# Recognition of an HPt domain-containing protein by a nanobody

The target is an HPt domain-containing protein from Myxococcota, possibly a single domain of it. The site is a mostly helical surface, mixing acidic, polar and nonpolar residues, with an adjoining loop.

Target sequence: MSRERFIELMTPALIRFGQDLKSLLRIVEDPEIDDQSRVAAAGALMHVISSPGAIPGVRGVLRYLGDALVIRLVLRDVRKRSPQGFRKHLEESPEMLDPLSEELEAMRAYLGDRVDVLEKAVTKFPTLNHQGHQAAACVDNPESSTWLYDAVHEALIDEIDFDEEDVVRELKQIDQILAPLDSRVSR

Starting nanobody: QVQLQESGGGLVQPGGSLRLSCAASGRTFSIYTMGWFRQAPGKGREFVASIYSAFDITDYTDSVKGRFTISRDNAKNTMYLQMNNLKPEDTATYYCARNDGSPGDNSPESYGHWGQGTQVTVSS

All structures and outcomes here are computed rather than measured, so every effect on binding is a prediction. Numbering runs sequentially along each chain, without an antibody scheme.

At the start, the binder's CDR1 meets target Asp35 through Arg27, Ser30 and Ile31, and target Asp140 through Ile31 and Tyr32. In CDR2, Tyr52 and Phe55 rest against target Pro126, while the CDR3 backbone hydrogen-bonds to target Asn129 and Gln134. Each trial modifies, and is compared with, the best design so far, called the working design.

## Trial 1: S102R

S102R comes out ahead in the prediction and enters the working design. In CDR3, serine only grazes target Asn129, whereas arginine lies against it and hydrogen-bonds to its backbone, so the longer reach probably helps. Binder Phe55 also gains contact with target Val39.

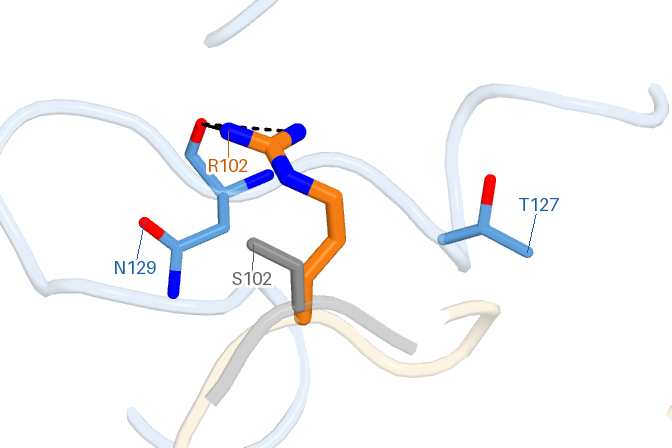
S102R beside target Thr127 and Asn129, with the old side chain gray, the new one orange and target residues blue. Throughout, dashed lines are the polar contacts of just the one model drawn; a bond that most other predictions lack is treated as absent in the text.

## Trial 2: I31Y + A54F + P103S

I31Y + A54F + P103S scores far below the working design. Beforehand, binder Ile31 touches target Asp35, Val39, Ala136 and Asp140, the Ala54 backbone bonds to target Gln36, and Pro103 meets target Thr127 and Gln134. The variant cannot be placed reliably. Crowding by the new rings or loss of proline's rigidity could be responsible.

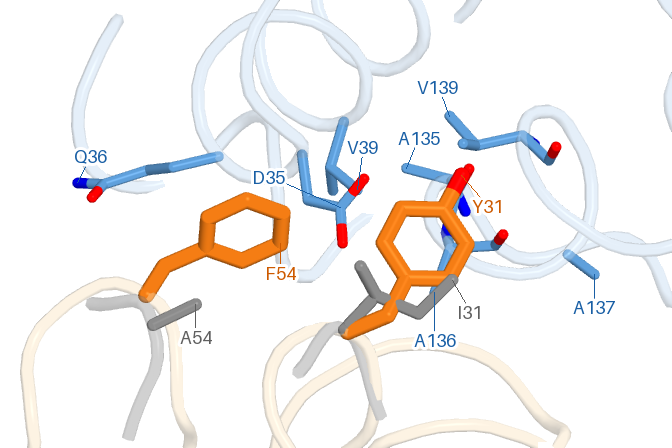
I31Y and A54F overlaid on the earlier pose, near target Asp35, Gln36, Val39 and Ala136.

## Trial 3: F29I

F29I is computed to be strongly unfavorable. Binder Phe29 has no stable target contact, so contacts do not explain why the variant's placement becomes uncertain. The ring may support CDR1 from within.

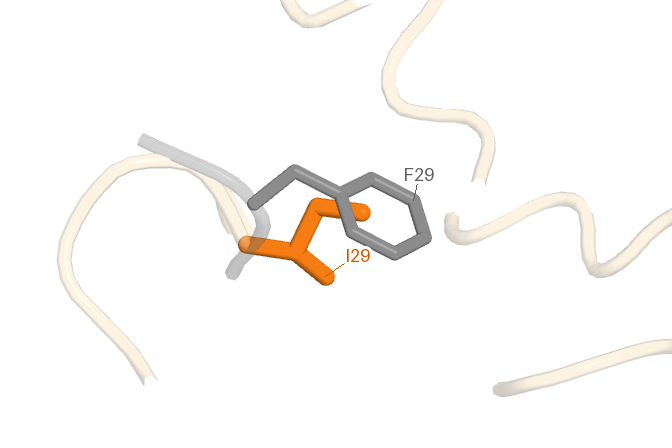
F29I overlaid on the earlier pose, with no target residue near enough to draw.

## Trial 4: F29I + F55I

F29I + F55I falls far behind in the prediction. Binder Phe55 originally covers target Gln36, Val39 and Pro126, and the variant finds no dependable position. Since F29I alone does similar damage, this says little about F55I.

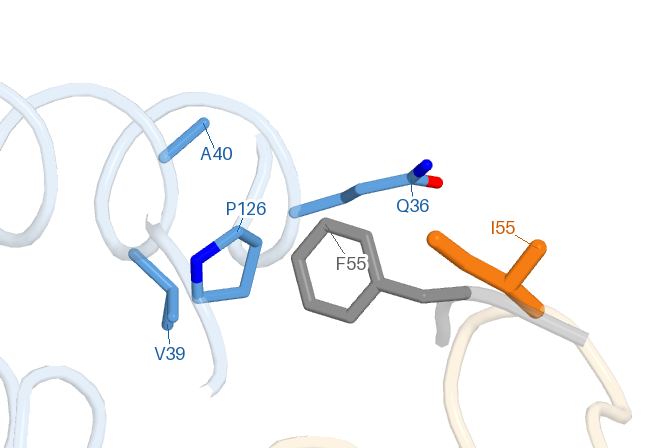
F55I overlaid on the earlier pose, near target Gln36, Val39 and Pro126.

## Trial 5: Y32V + R98T

With Y32V + R98T, the modelled interaction gets much weaker. Binder Tyr32 lies against target Gln134 and Ala136 and hydrogen-bonds to Asp140, which binder Arg98 only brushes. The new arrangement is uncertain, but removing a hydroxyl and a positive charge near that carboxylate is plausibly costly.

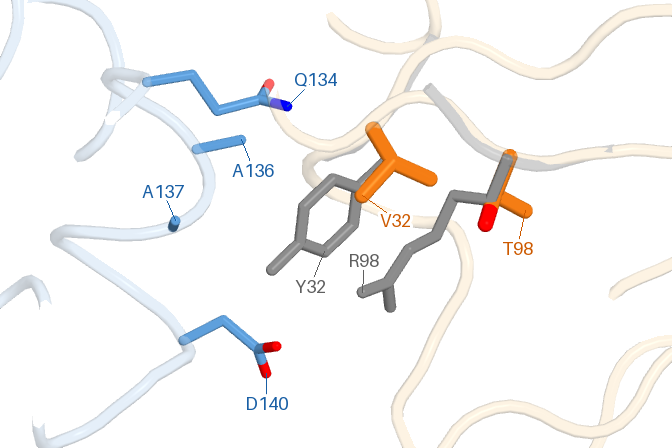
Y32V and R98T overlaid on the earlier pose, near target Gln134, Ala136 and Asp140.

## Trial 6: T33E + F55I + P108A

T33E + F55I + P108A is expected to be a stronger binder, and all three changes carry forward. Binder positions 33 and 108 make no lasting target contact before or after. Ile55 keeps target Pro126 but gives up Gln36 and Val39. The binder also loses contacts from Ile31 to target Val39 and Tyr52 to target Thr127, plus Gly101's bond to target Gln134. These losses do not explain the gain, and no single change can be credited.

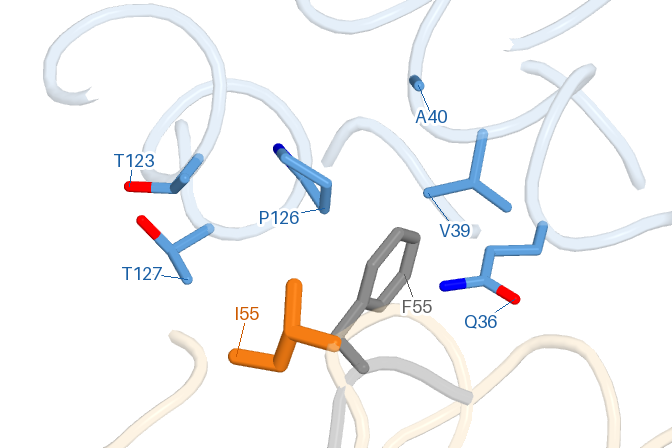
F55I among target Gln36, Val39, Thr123 and Pro126.

## Trial 7: Y52L + A54N

Y52L + A54N scores far below the new working design. In CDR2, Tyr52 now both touches target Pro126 and hydrogen-bonds to its backbone; leucine instead touches Thr127. Binder Asn54 keeps the backbone bond to target Gln36 but trades contact with Val39 for Gln36 and Pro126, while binder Ile55 shifts from Pro126 to target Thr123. The lost hydrogen bond and this rearrangement may both matter.

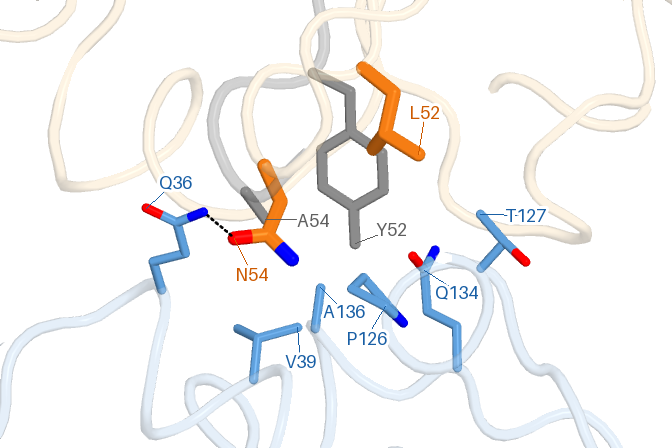
Y52L and A54N near target Gln36, Val39, Pro126 and Thr127.

## Trial 8: Y52R

Y52R comes out far behind in the prediction. The nanobody adopts a different pose, in which Arg52 forms a salt bridge with target Glu29 and a hydrogen bond to target Ser145. These apparently cannot compensate for leaving the original fit at Pro126.

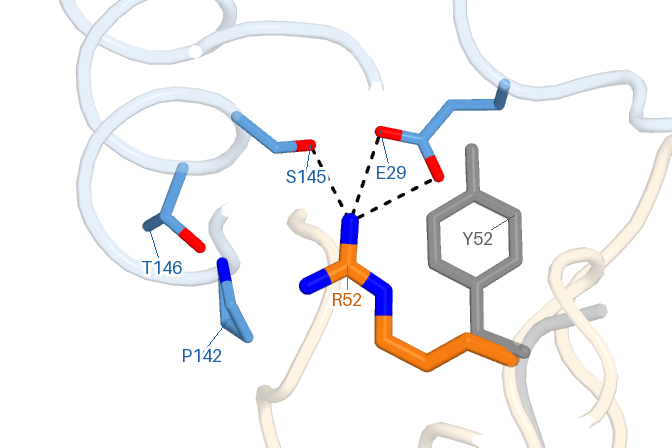
Y52R near target Glu29 and Ser145, with the old binder overlaid on the new pose.

## Trial 9: Y52F

Y52F is computed to be unfavorable. The ring still meets target Pro126 and adds Thr127, but lacks the hydroxyl that bonds to the Pro126 backbone. Elsewhere, binder Ile31 regains target Val39 and Tyr32 loses target Ala137. Because the setback is smaller than with arginine, both ring and hydroxyl probably contribute.

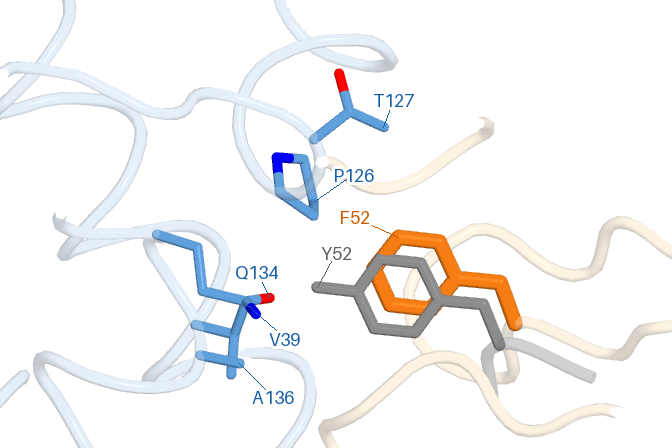
Y52F beside target Pro126 and Thr127.

## Trial 10: D100L + R102A

D100L + R102A makes the modelled interaction much weaker. In the working design, the binder's Asp100 backbone bonds to target Gln134 and Arg102 leans on target Asn129. The variant has no trustworthy placement. Alanine may be too short, or leucine may disturb CDR3's shape.

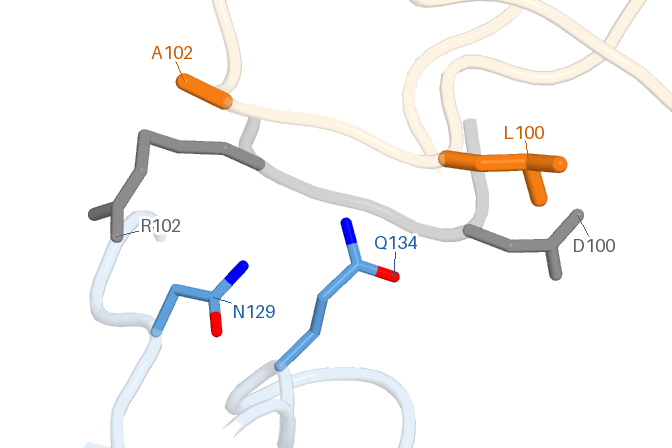
D100L and R102A near target Asn129 and Gln134.

## Trial 11: A54T + I55N + N99T

A54T + I55N + N99T is expected to be a much weaker binder. The replaced residues engage target Gln36 and Val39 (Ala54), Pro126 (Ile55) and Gln134 (the Asn99 backbone), and the new contacts are unresolved. A polar amide may suit proline poorly, and branched threonines could distort backbone bonding.

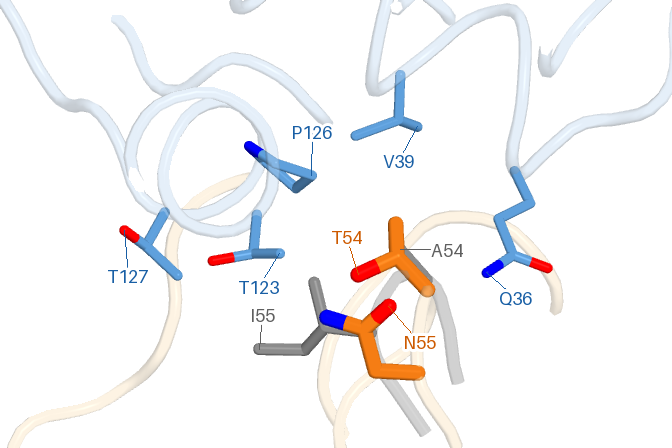
A54T and I55N overlaid on the earlier pose, near target Gln36, Val39 and Pro126.

## Trial 12: Y32S + N99Y

Y32S + N99Y scores far below the working design. No reliable complex emerges. Serine is probably too small to reproduce Tyr32's coverage of target Gln134, Ala136, Ala137 and Asp140, although a ring at binder position 99 might also upset its backbone bond to Gln134.

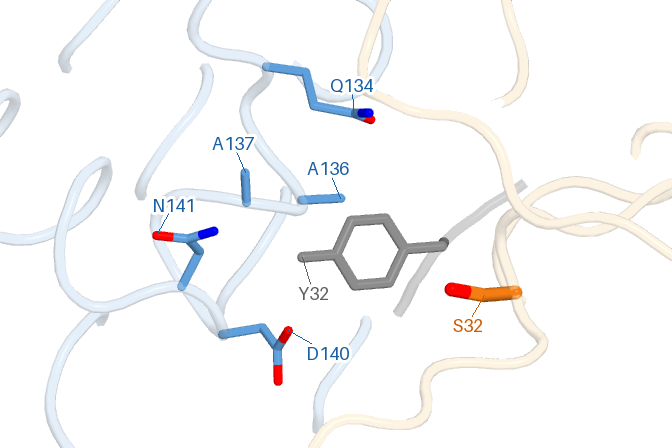
Y32S overlaid on the earlier pose, near target Gln134, Ala136, Ala137 and Asp140.

## Trial 13: S30R

S30R is computed to be strongly unfavorable. Binder Ser30 sits against target Asp35 and hydrogen-bonds to it. Arginine substitutes a salt bridge, and binder Gly101 recovers its bond to target Gln134. These contacts leave the decline unexplained, though a compact side chain may simply fit better.

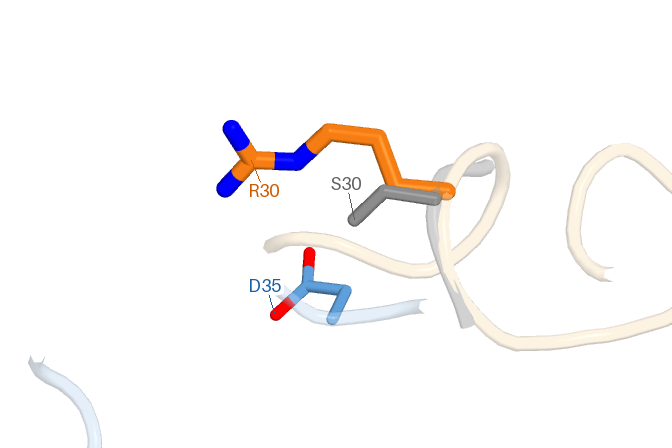
S30R beside target Asp35.

## Trial 14: S30E + P103H

With S30E + P103H, the modelled interaction weakens sharply. The variant's position is doubtful. Glutamate could repel target Asp35, serine's former partner, and histidine may fit poorly where proline meets target Thr127 and Gln134.

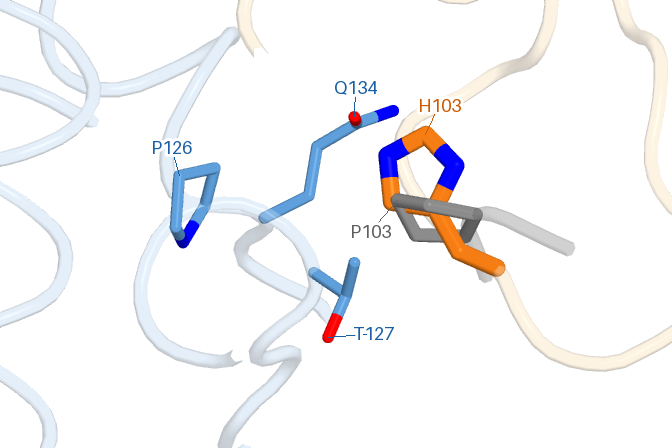
P103H overlaid on the earlier pose, near target Pro126, Thr127 and Gln134.

## Trial 15: S53A + P103D

S53A + P103D lands far behind in the prediction. Binder Ser53 only skims target Gln36, so suspicion falls on replacing proline with a charged residue against target Thr127 and Gln134. However, the variant cannot be confidently positioned, and neither change is tested alone.

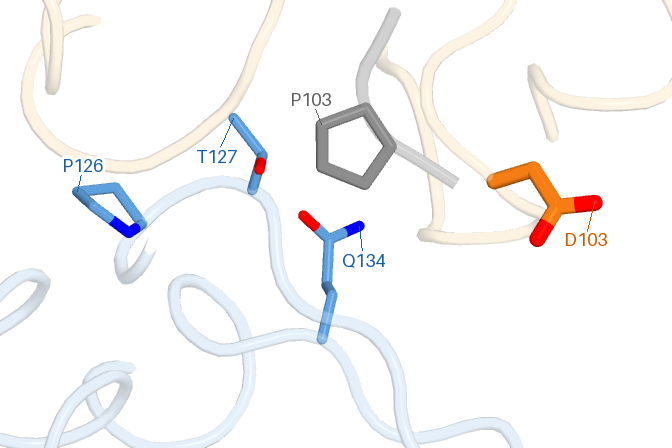
P103D overlaid on the earlier pose, near target Pro126, Thr127 and Gln134.

## Trial 16: I31F

I31F is expected to be a weaker binder. In CDR1, phenylalanine keeps target Asp35 and Asp140 and reaches Val39 and Val139, but loses Ala136. Binder Tyr52 also picks up target Thr127. Isoleucine's fit at Ala136 may be worth more than this broader coverage.

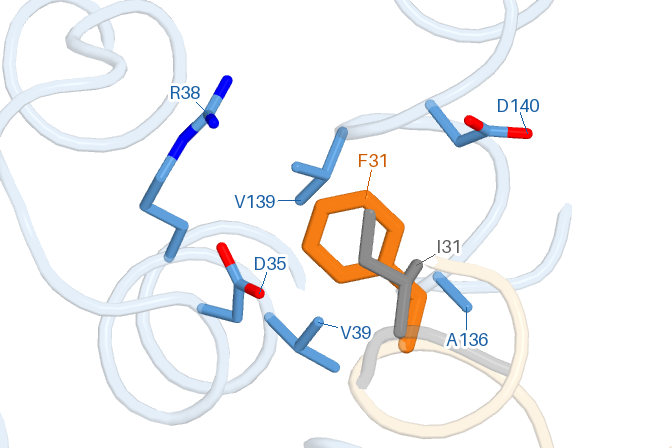
I31F among target Asp35, Val39, Ala136, Val139 and Asp140.

## Trial 17: I57K + R102N

I57K + R102N scores above the working design, and both changes are kept. Arg102 by now only rests against target Asn129, whereas asparagine hydrogen-bonds to it, as an amide readily can. Binder position 57, in CDR2, has no persistent target contact in either form. The new bond is a plausible cause, but lysine may contribute indirectly.

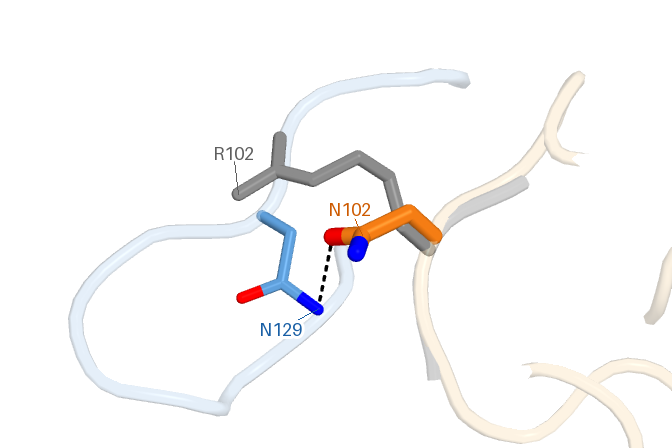
R102N beside target Asn129.

## The resulting design

The best design comes from trial 17 and carries T33E + F55I + I57K + S102N + P108A relative to the start. It comes out far ahead of the starting nanobody in the prediction, with moderate confidence in its interface.

Final sequence: QVQLQESGGGLVQPGGSLRLSCAASGRTFSIYEMGWFRQAPGKGREFVASIYSAIDKTDYTDSVKGRFTISRDNAKNTMYLQMNNLKPEDTATYYCARNDGNPGDNSAESYGHWGQGTQVTVSS

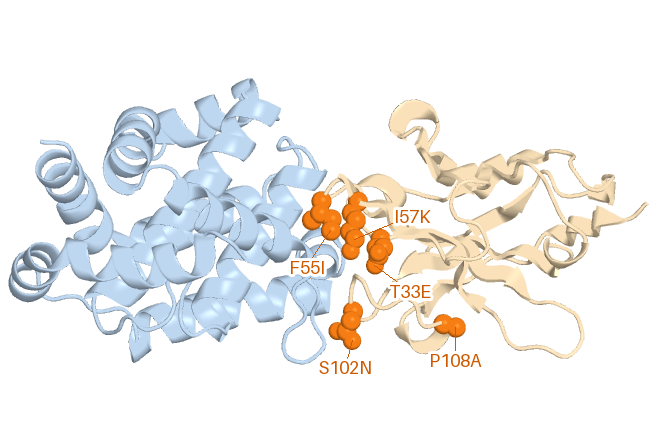
The final complex, with the target pale blue, the binder pale orange and side chains that differ from the start as orange spheres.

## What this target asks of a binder

Around target Asp35 and Asp140, the predictions favor a small hydrogen-bonding serine at binder position 30, an aliphatic isoleucine at 31 and probably tyrosine at 32. The salt bridge from binder Arg27 persists but is untested. At target Pro126, they favor Tyr52, with both ring and hydroxyl, alongside a small Ala54 and a nonpolar residue at 55.

Along target Thr127, Asn129 and Gln134, the favored binder offers backbone hydrogen bonds from positions 99 to 101, a polar side chain at 102 that reaches Asn129, and Pro103. The preferences at 32, 54, 55, 99, 100 and 103 rest on combined changes and are less certain.

The predictions argue against arginine at binder positions 30 and 52, an aromatic ring at 31, and exchanging Phe29 for isoleucine, even though it makes no stable target contact. On this surface, they appear to favor close fit and well-placed hydrogen bonds over extra bulk or new salt bridges.